# Designing a minibinder for an archaeal AsnC-type protein

The target is an archaeal protein containing an AsnC-type helix-turn-helix domain.

Target sequence: MSEDKNWSTLDEVDQKIINILNKNARTPSKEIAIELRNSGVDVSDRTIRKRIERLEKNGIIKGYKAVLSGVSSNDQFEALFLKLKITRSMDNIVEAIKNYVKTLPNYLFVATVDGDWNMIVVMRMEGTEKNPSARIVEKFSDQIIDYKMNGIQIKDVNLLNMSLLLLT

Starting minibinder: RRRFRKSPRDPDFSEEDAEELVEFAREAFEEGADLDEVVVLIALYAASLNAENFIKSIKAEDDEYVVDIADYRIIIDSDGDVTVEEL

In silico complex, binder last:
């Protein structure tokens, strides 16, 4: 289902509403109306509610998430770089690894790489589990000739918020 | 012209989006990230722009990564240089 037509119908008011909700999704429509009025846009709270409902129904707003201060400010990721045995079944092994990784609860990203590495996997670090990608290496140890695990911290507040959006 | 946090198709990944990725990669190098960390940060940033499906390929060779995303090629190396080409 294409959303391109719906995106092309966003006007300035819609964009301002979305920006306000991105900062605080629980902002009441009356407060949104005040913020818009302060920016020179006079729109009633009833109209704002209807616009939000439309954005939700047409899929431009897919949902909302709580942003946790402790987790958001200290989000860390583990990147796993894999070098795989070159065999006749290598494509099958890559697919098997991809399928397994996608079942993991802290999975964020997996891609194939050509050259010095063959795959990159990114996992969210959970508070009690220090090396979430270690189980991948253990499960496929017979197929992996080399690997590298890197902890990655997101230091910029804007990038931290963006990393939470990746969970969707 | 304006920016949206939604990019449902290849034509929606703009030159401005590519420049943001390049600026982001340069910032990461300046803050001390190494090459492997930067390629991962590029992938995460692209995903935040809802552009992860636009990543066509990642090539890793001799202390360099080449990331092809939509109509752009982003090249990063171990010296901290970031370049972009339109494909």
């Amino acid at each position: 289902m294409s959303e391109d037509k719906n995106w092309s119908t966003l006007d300035e008011v819609d964009q301002k509403i979305i920006n306000i909700l991105n900062k605080n999704a629980r902002t009441p429509s009356k407060e949104i109306a005040i913020e818009l009025r302060n920016s020179g846009v006079d729109v009633s709270d009833r109209t704002i509610r209807k616009r939000i409902e439309r954005l939700e129904k047409n899929g431009i707003i897919k949902g909302y998430k709580a942003v946790l201060s402790g987790v958001s400010s200290n989000d860390q990721f583990e990147a796993l770089f894999l070098k795989l045995k070159i065999t006749r079944s290598m494509d099958n092994i890559v697919e098997a690894i991809k399928n397994y990784v996608k079942t993991l609860p802290n999975y964020l990203f997996v891609a194939t790489v050509d050259g010095d590495w063959n795959m990159i996997v990114v996992m969210r670090m959970e508070g009690t589990e220090k090396n979430p990608s270690a189980r991948i290496v253990e499960k496929f140890s017979d197929q992996i000739i080399d690997y590298k695990m890197n902890g990655i911290q997101i230091k910029d507040v804007n990038l931290l918020n963006m990393s939470l959006l990746l969970l969707t | 012209r304006r920016r949206f946090r939604k990019s449902p198709r290849d034509p929606d990944f703009s030159e401005e989006d590519a420049e943001e990725l390049v600026e982001f990669a340069r910032e990461a190098f300046e803050e001390g990230a190494d090459l492997d960390e930067v390629v991962v940060l590029i992938a995460l940033y692209a995903a935040s722009l809802n552009a992860e499906n636009f990543i066509k390929s990642i090539k890793a060779e001799d202390d360099e990564y080449v990331v092809d995303i939509a109509d752009y090629r982003i090249i990063i190396d171990s010296d901290g240089d970031v370049t972009v080409e339109e494909l």

The site is a largely hydrophobic face of the target's strands, including Phe77, Phe81, Phe109, Val122 and Ile152, bordered by charged residues. The binder lays its second helix across this face, while its first strand makes backbone hydrogen bonds near target Asp114.

All structures and binding outcomes here come from computation, not measurement. Each mutant is built on and compared with the baseline, the best design so far. Swaps always name binder residues.

## 1. Ala47Leu

Ala47, in the second helix, only grazes target Leu166. The swap is predicted to stabilize the complex, and this mutant becomes the baseline. Leucine reaches target Leu108, probably burying hydrophobic surface that alanine is too short to cover.

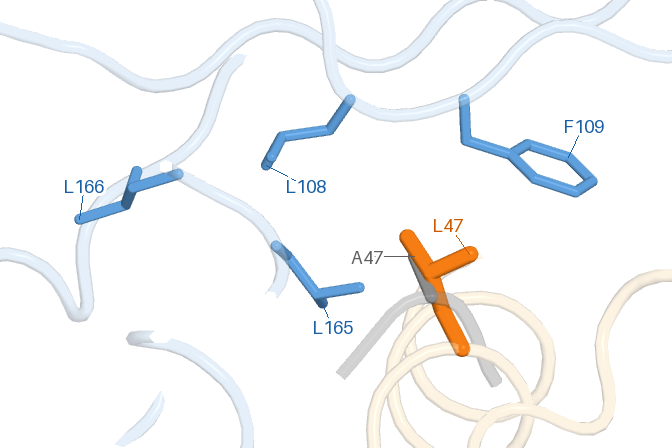
Ala47Leu near target Leu108, Phe109, Leu165 and Leu166, with the old side chain gray, the new one orange and target residues blue. The close-ups each come from a single predicted structure, whose polar contacts are dashed; only those that persist from model to model count as bonds in the text.

## 2. Pro8Asn+Asp36Val

Loop residue Pro8 brushes target Trp7 and Leu10. Asp36, in the second helix, rests against target Phe81 and forms a salt bridge with Lys148. Predicted binding is far weaker, and no reliable pose emerges. Valine cannot form that salt bridge, a plausible cause, although the proline swap may contribute.

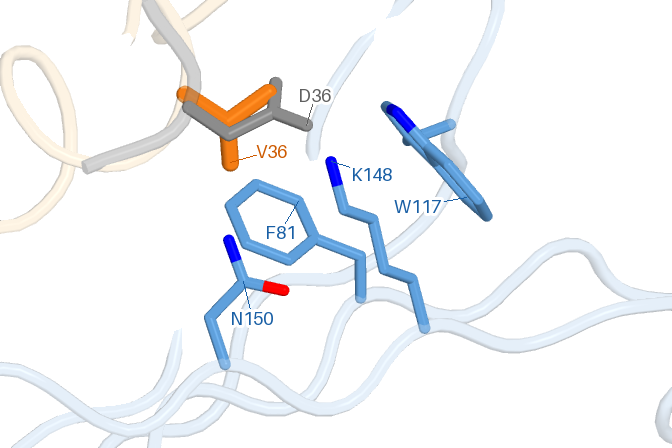
Asp36Val laid onto the baseline pose, near target Phe81, Trp117, Lys148 and Asn150.

## 3. Arg9Glu

Arg9, in the N-terminal loop, lies against target Ser8. Reversing its charge leaves predicted binding about the same, so the baseline stays. Glutamate finds no lasting partner, suggesting that the serine contact is worth little.

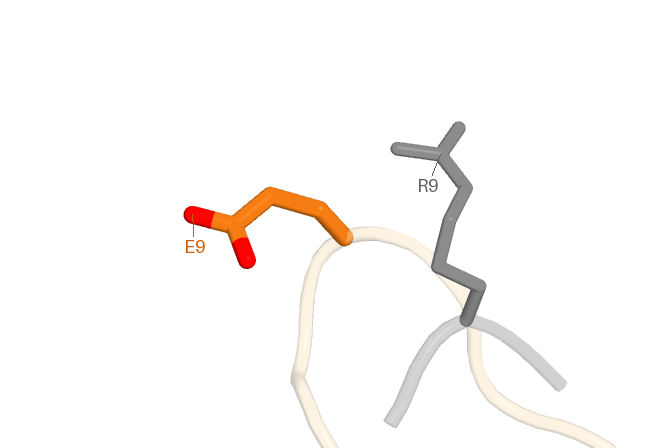
Arg9Glu, with the old binder laid onto the new pose and no target residue close enough to draw.

## 4. Leu41Lys

Leu41, in the second helix, contacts target Ile152. Predicted binding is essentially unchanged, and leucine stays. Lysine touches Ile152 and Ile154, presumably through its hydrocarbon stem. As the pose shifts, binder Leu44 gains contacts while Val40 and Ser48 lose some, so the effects may cancel.

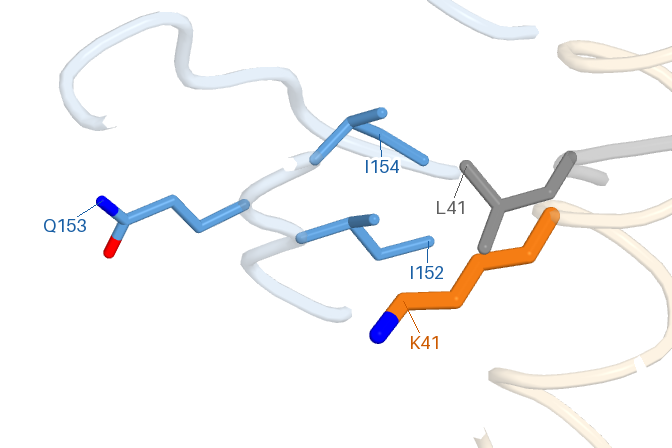
Leu41Lys beside target Ile152, Gln153 and Ile154.

## 5. Arg9Asn

The arginine beside target Ser8 now becomes a short, neutral residue. The swap has no clear effect on predicted stability and is not kept. Like glutamate, asparagine makes no persistent contact, so charge here seems unimportant.

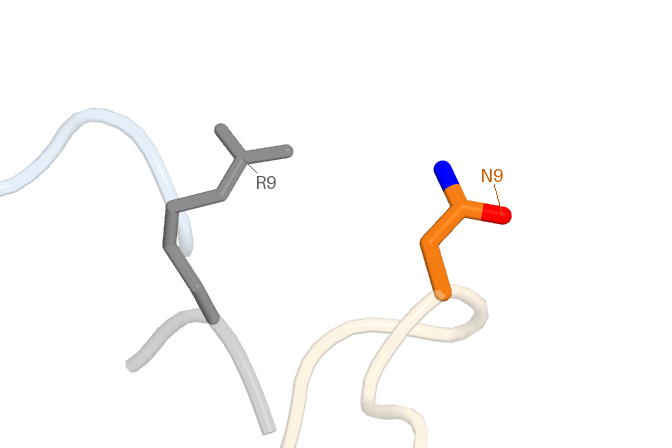
Arg9Asn, with the old binder laid onto the new pose and no target residue in range.

## 6. Phe4His+Asp36Val

Loop residue Phe4 lightly touches target Gln15 and Asn19, while Asp36 contacts Phe81 and Lys148. The pair is predicted to destabilize the complex severely, leaving no trustworthy pose. Asp36Val is shared with mutant 2, which makes it the likelier cause.

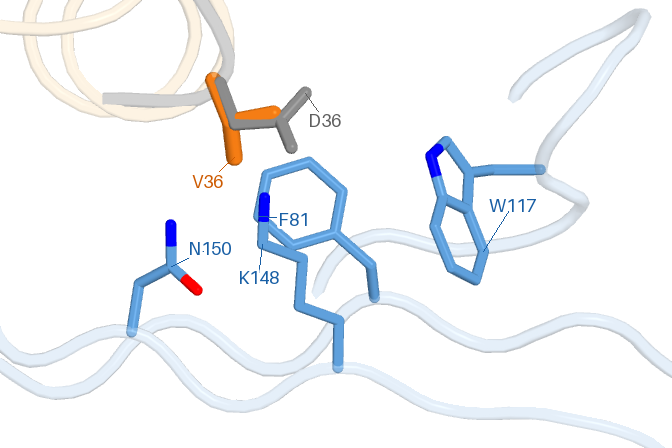
Asp36Val on the baseline pose, beside target Phe81, Trp117, Lys148 and Asn150.

## 7. Arg3Tyr+Asp36Ser

Arg3, near the N-terminus, has no regular target partner, whereas Asp36 pairs with target Lys148. Again predicted binding is much weaker and the pose uncertain. Serine is polar but uncharged, so polarity alone appears insufficient. The pattern points to the salt bridge, though Asp36 is never swapped alone.

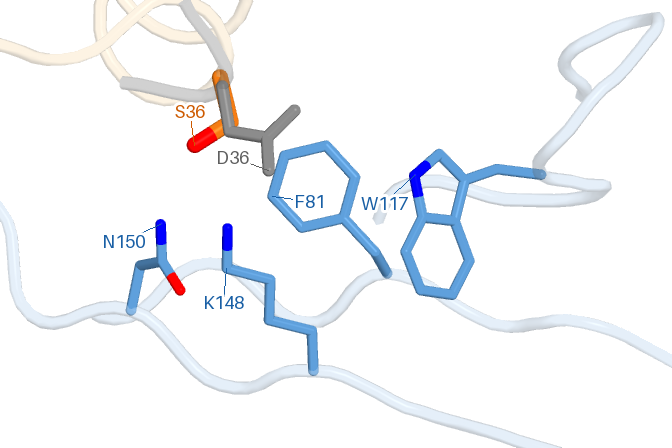
Asp36Ser laid onto the baseline pose, among target Phe81, Trp117, Lys148 and Asn150.

## 8. Arg2Trp

Arg2, in the same loop, makes no sustained target contact. Predicted binding hardly changes, and the baseline stands. In a shifted pose, tryptophan skims target Leu68 and Ser69, probably burying too little surface to matter.

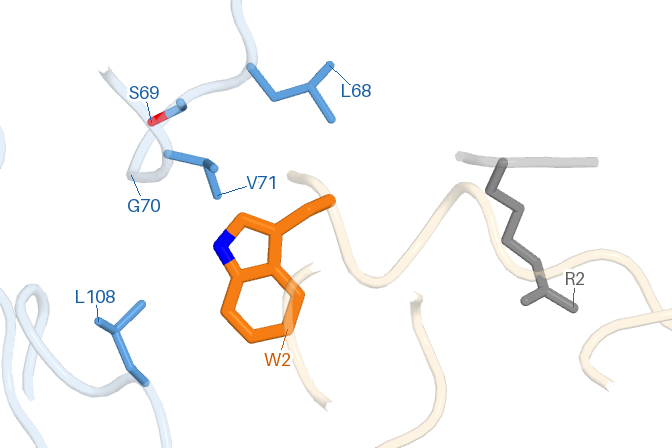
Arg2Trp near target Leu68, Ser69, Val71 and Leu108, with the old binder laid onto the new pose.

## 9. Ala33Tyr+Asp62Gly

Ala33, in the loop before the second helix, has no consistent target contact. Asp62, in another loop, grazes target Asp116. Predicted binding is stronger, and both swaps join the baseline.

Tyr33 lies against target Lys155 and hydrogen-bonds to the backbone of Gln153 and Lys155. Gly62 makes a backbone hydrogen bond to Asp116, as Asp62 does in the starting design. The pose shifts, loosening contacts at binder Leu41 and Ser48. Tyrosine's ring and hydroxyl may add an anchor, and glycine may relieve repulsion between aspartates, but their contributions cannot be separated.

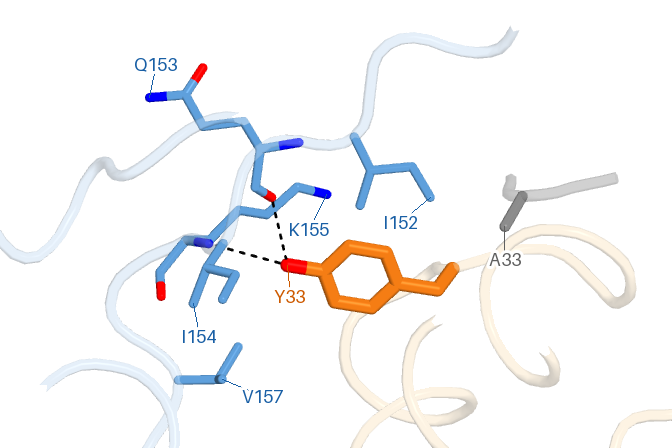
Ala33Tyr beside target Ile152, Gln153, Ile154, Lys155 and Val157.

## 10. Leu41Ile

In the new baseline, Leu41 only brushes target Ile152. The swap is predicted to destabilize the complex and is dropped. Isoleucine makes no lasting contact, but so small a loss hardly explains the result. Unlike leucine and lysine, it branches at the beta carbon, which may suit this helix less well.

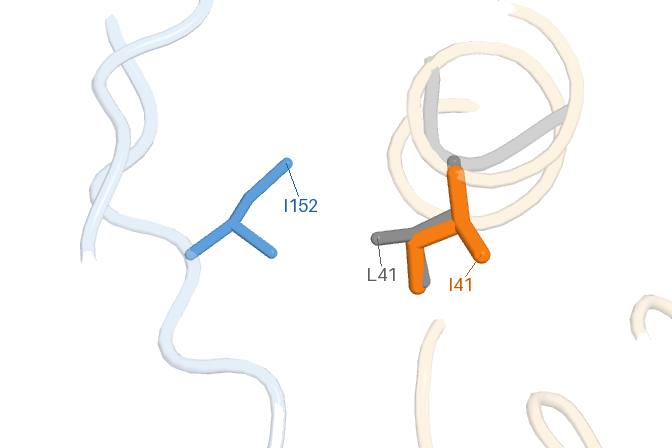
Leu41Ile near target Ile152, with the old binder laid onto the new pose.

## 11. Ala43Phe+Ser57Arg

Ala43, in the second helix, sits against target Phe109, and Ser57, in the first strand, has no steady partner. Predicted binding stays level, so neither swap is kept. Phe43 contacts Phe109 and Ile120, and Arg57 forms a salt bridge with target Asp114. However, the pose shifts and binder Val39 leaves Phe81, perhaps offsetting these gains.

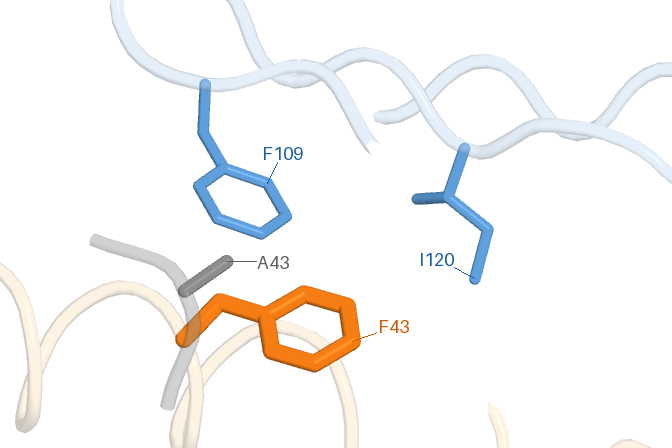
Ala43Phe beside target Phe109 and Ile120.

## 12. Arg2Ala

Arg2, which has no regular target partner, is now shortened. The swap is predicted to be neutral and is not adopted. The pose moves, but alanine also makes no lasting contact. Together with the tryptophan result, this suggests that size matters little here.

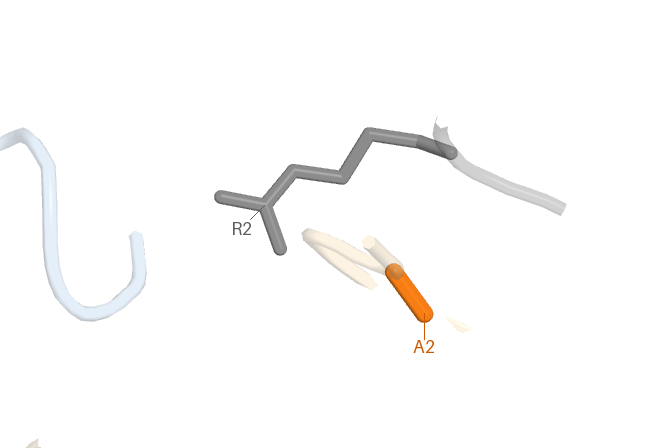
Arg2Ala, with the old binder laid onto the new pose and no target residue near enough to show.

## 13. Glu27Phe+Leu44Ala

Glu27, in the first helix, touches target Leu159. Leu44, in the second, nestles against target Phe77 and Val122. Predicted binding is weaker, and the baseline is retained.

Phe27 contacts Asp156 and Leu159, but Ala44 merely grazes Phe109. Binder Leu47 moves from Leu108 to Phe109, and Ile55 loses Phe109. A gap left by the missing leucine is the likely cause, although neither swap is tested alone.

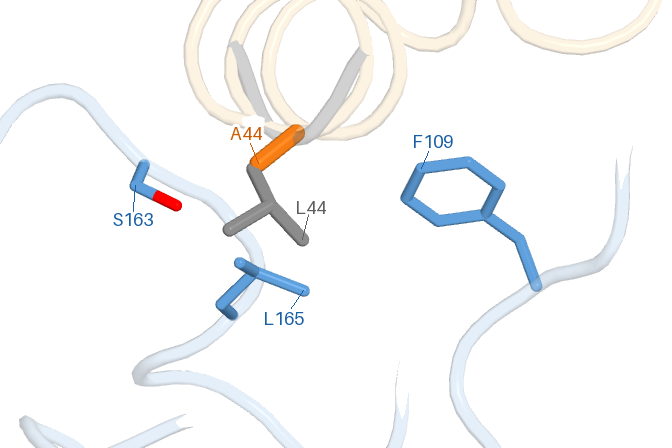
Leu44Ala near target Phe109, Ser163 and Leu165, with the old binder laid onto the new pose.

## 14. Phe24Leu

Phe24, in the first helix, leans on target Leu159. Predicted stability is much the same, and phenylalanine stays. Leucine preserves the contact, so an aromatic ring appears unnecessary.

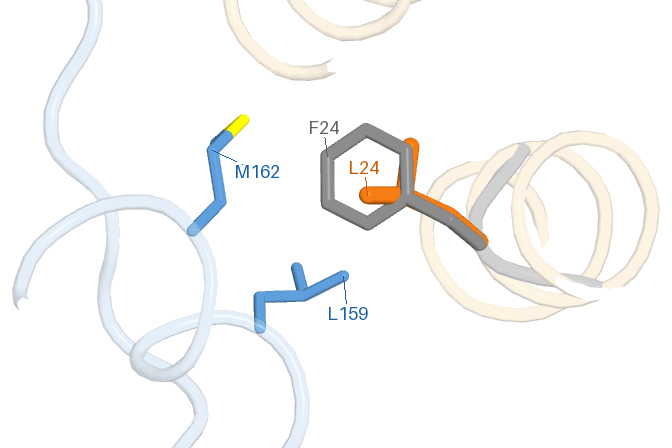
Phe24Leu near target Leu159 and Met162, with the old binder laid onto the new pose.

## 15. Tyr45Phe+Ser48Gln

In the second helix, Tyr45 lightly touches target Met162, and Ser48 now lacks a steady partner. The pair makes no clear difference to predicted binding and is left out. Gln48 reaches target Leu164 in a shifted pose, while Phe45 has no lasting contact and binder Phe24 loses Leu159. This may be an even trade.

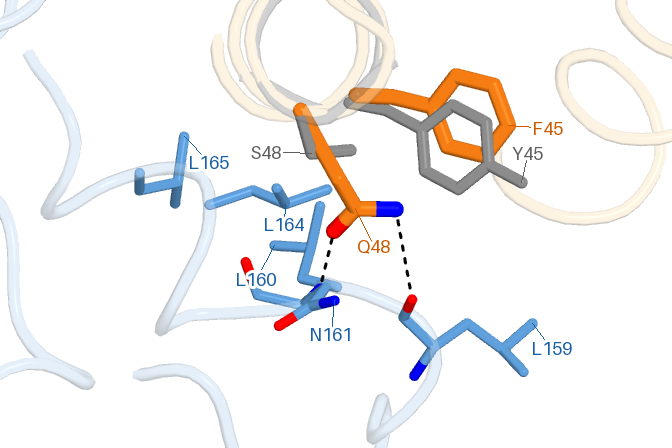
Tyr45Phe+Ser48Gln near target Leu159, Leu160, Asn161, Leu164 and Leu165, with the old binder laid onto the new pose.

## 16. Lys59Arg

Lys59, in the first strand, grazes target Val113 and Asp114. Predicted binding is comparable, so lysine remains. Despite a shift in pose, arginine keeps the same faint contacts, as might be expected of another long, positive side chain.

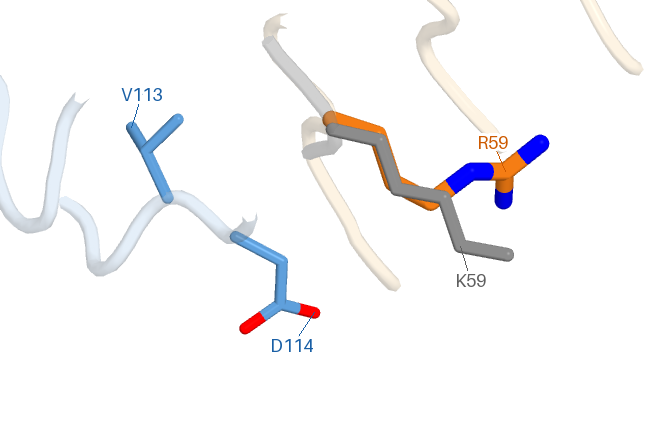
Lys59Arg beside target Val113 and Asp114.

## 17. Arg1Ser

The terminal Arg1 has no persistent target contact. Predicted binding is effectively unaltered, and the baseline holds. The pose shifts and binder Leu47 picks up target Leu166, but serine finds no partner, consistent with a tail that contributes little.

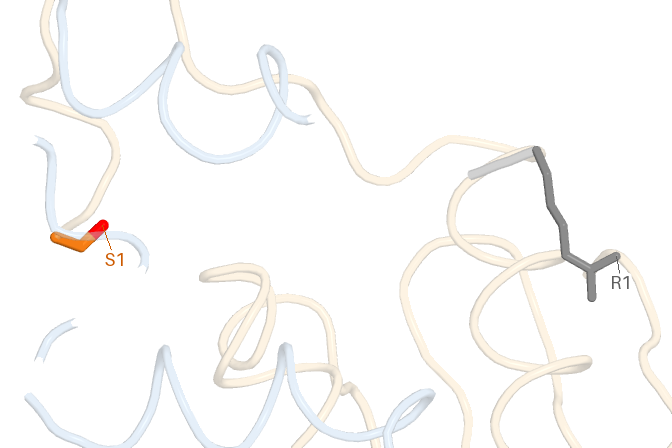
Arg1Ser, with the old binder laid onto the new pose and no target residue in range.

## The final design

The best design is mutant 9, carrying Ala33Tyr+Ala47Leu+Asp62Gly. Its predicted binding is far stronger than that of the starting design, and its interface is modelled with confidence.

Final sequence: RRRFRKSPRDPDFSEEDAEELVEFAREAFEEGYDLDEVVVLIALYALSLNAENFIKSIKAEGDEYVVDIADYRIIIDSDGDVTVEEL

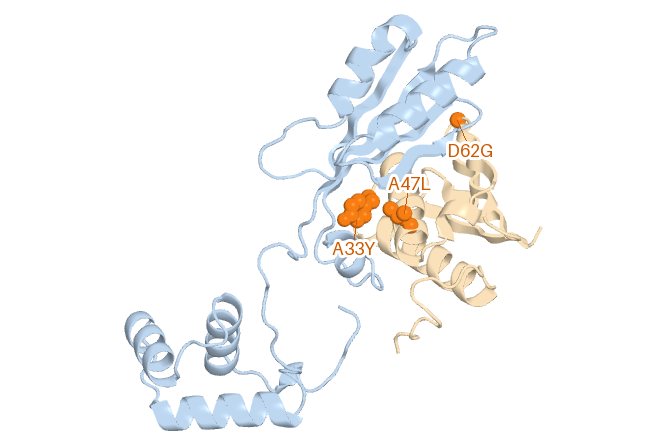
The final complex, with the target pale blue, the binder pale orange and side chains that differ from the start as orange spheres.

## What this target wants

The predictions favor a hydrophobic helix face. Binder Val39 and Val40 cover target Phe81, with Val40 also reaching Ala79, Val122 and Ile152. Ala43 meets Phe109, Leu44 covers Phe77 and Val122, and Leu47 reaches Leu108. Leucine at 47 is the only gain traced to a single swap.

Around this core, they favor aspartate at binder position 36, facing target Lys148, and the combination of Tyr33 and Gly62. Binder Ile58 and Ala60 supply backbone hydrogen bonds around target Asp114, and either phenylalanine or leucine at 24 covers Leu159.

The predictions argue against isoleucine at 41 and, on the evidence of paired swaps, against removing the charge at 36 or shrinking Leu44. Swaps at positions 1, 2 and 9 offer no predicted gain, and new contacts elsewhere seem to help little when they displace existing ones.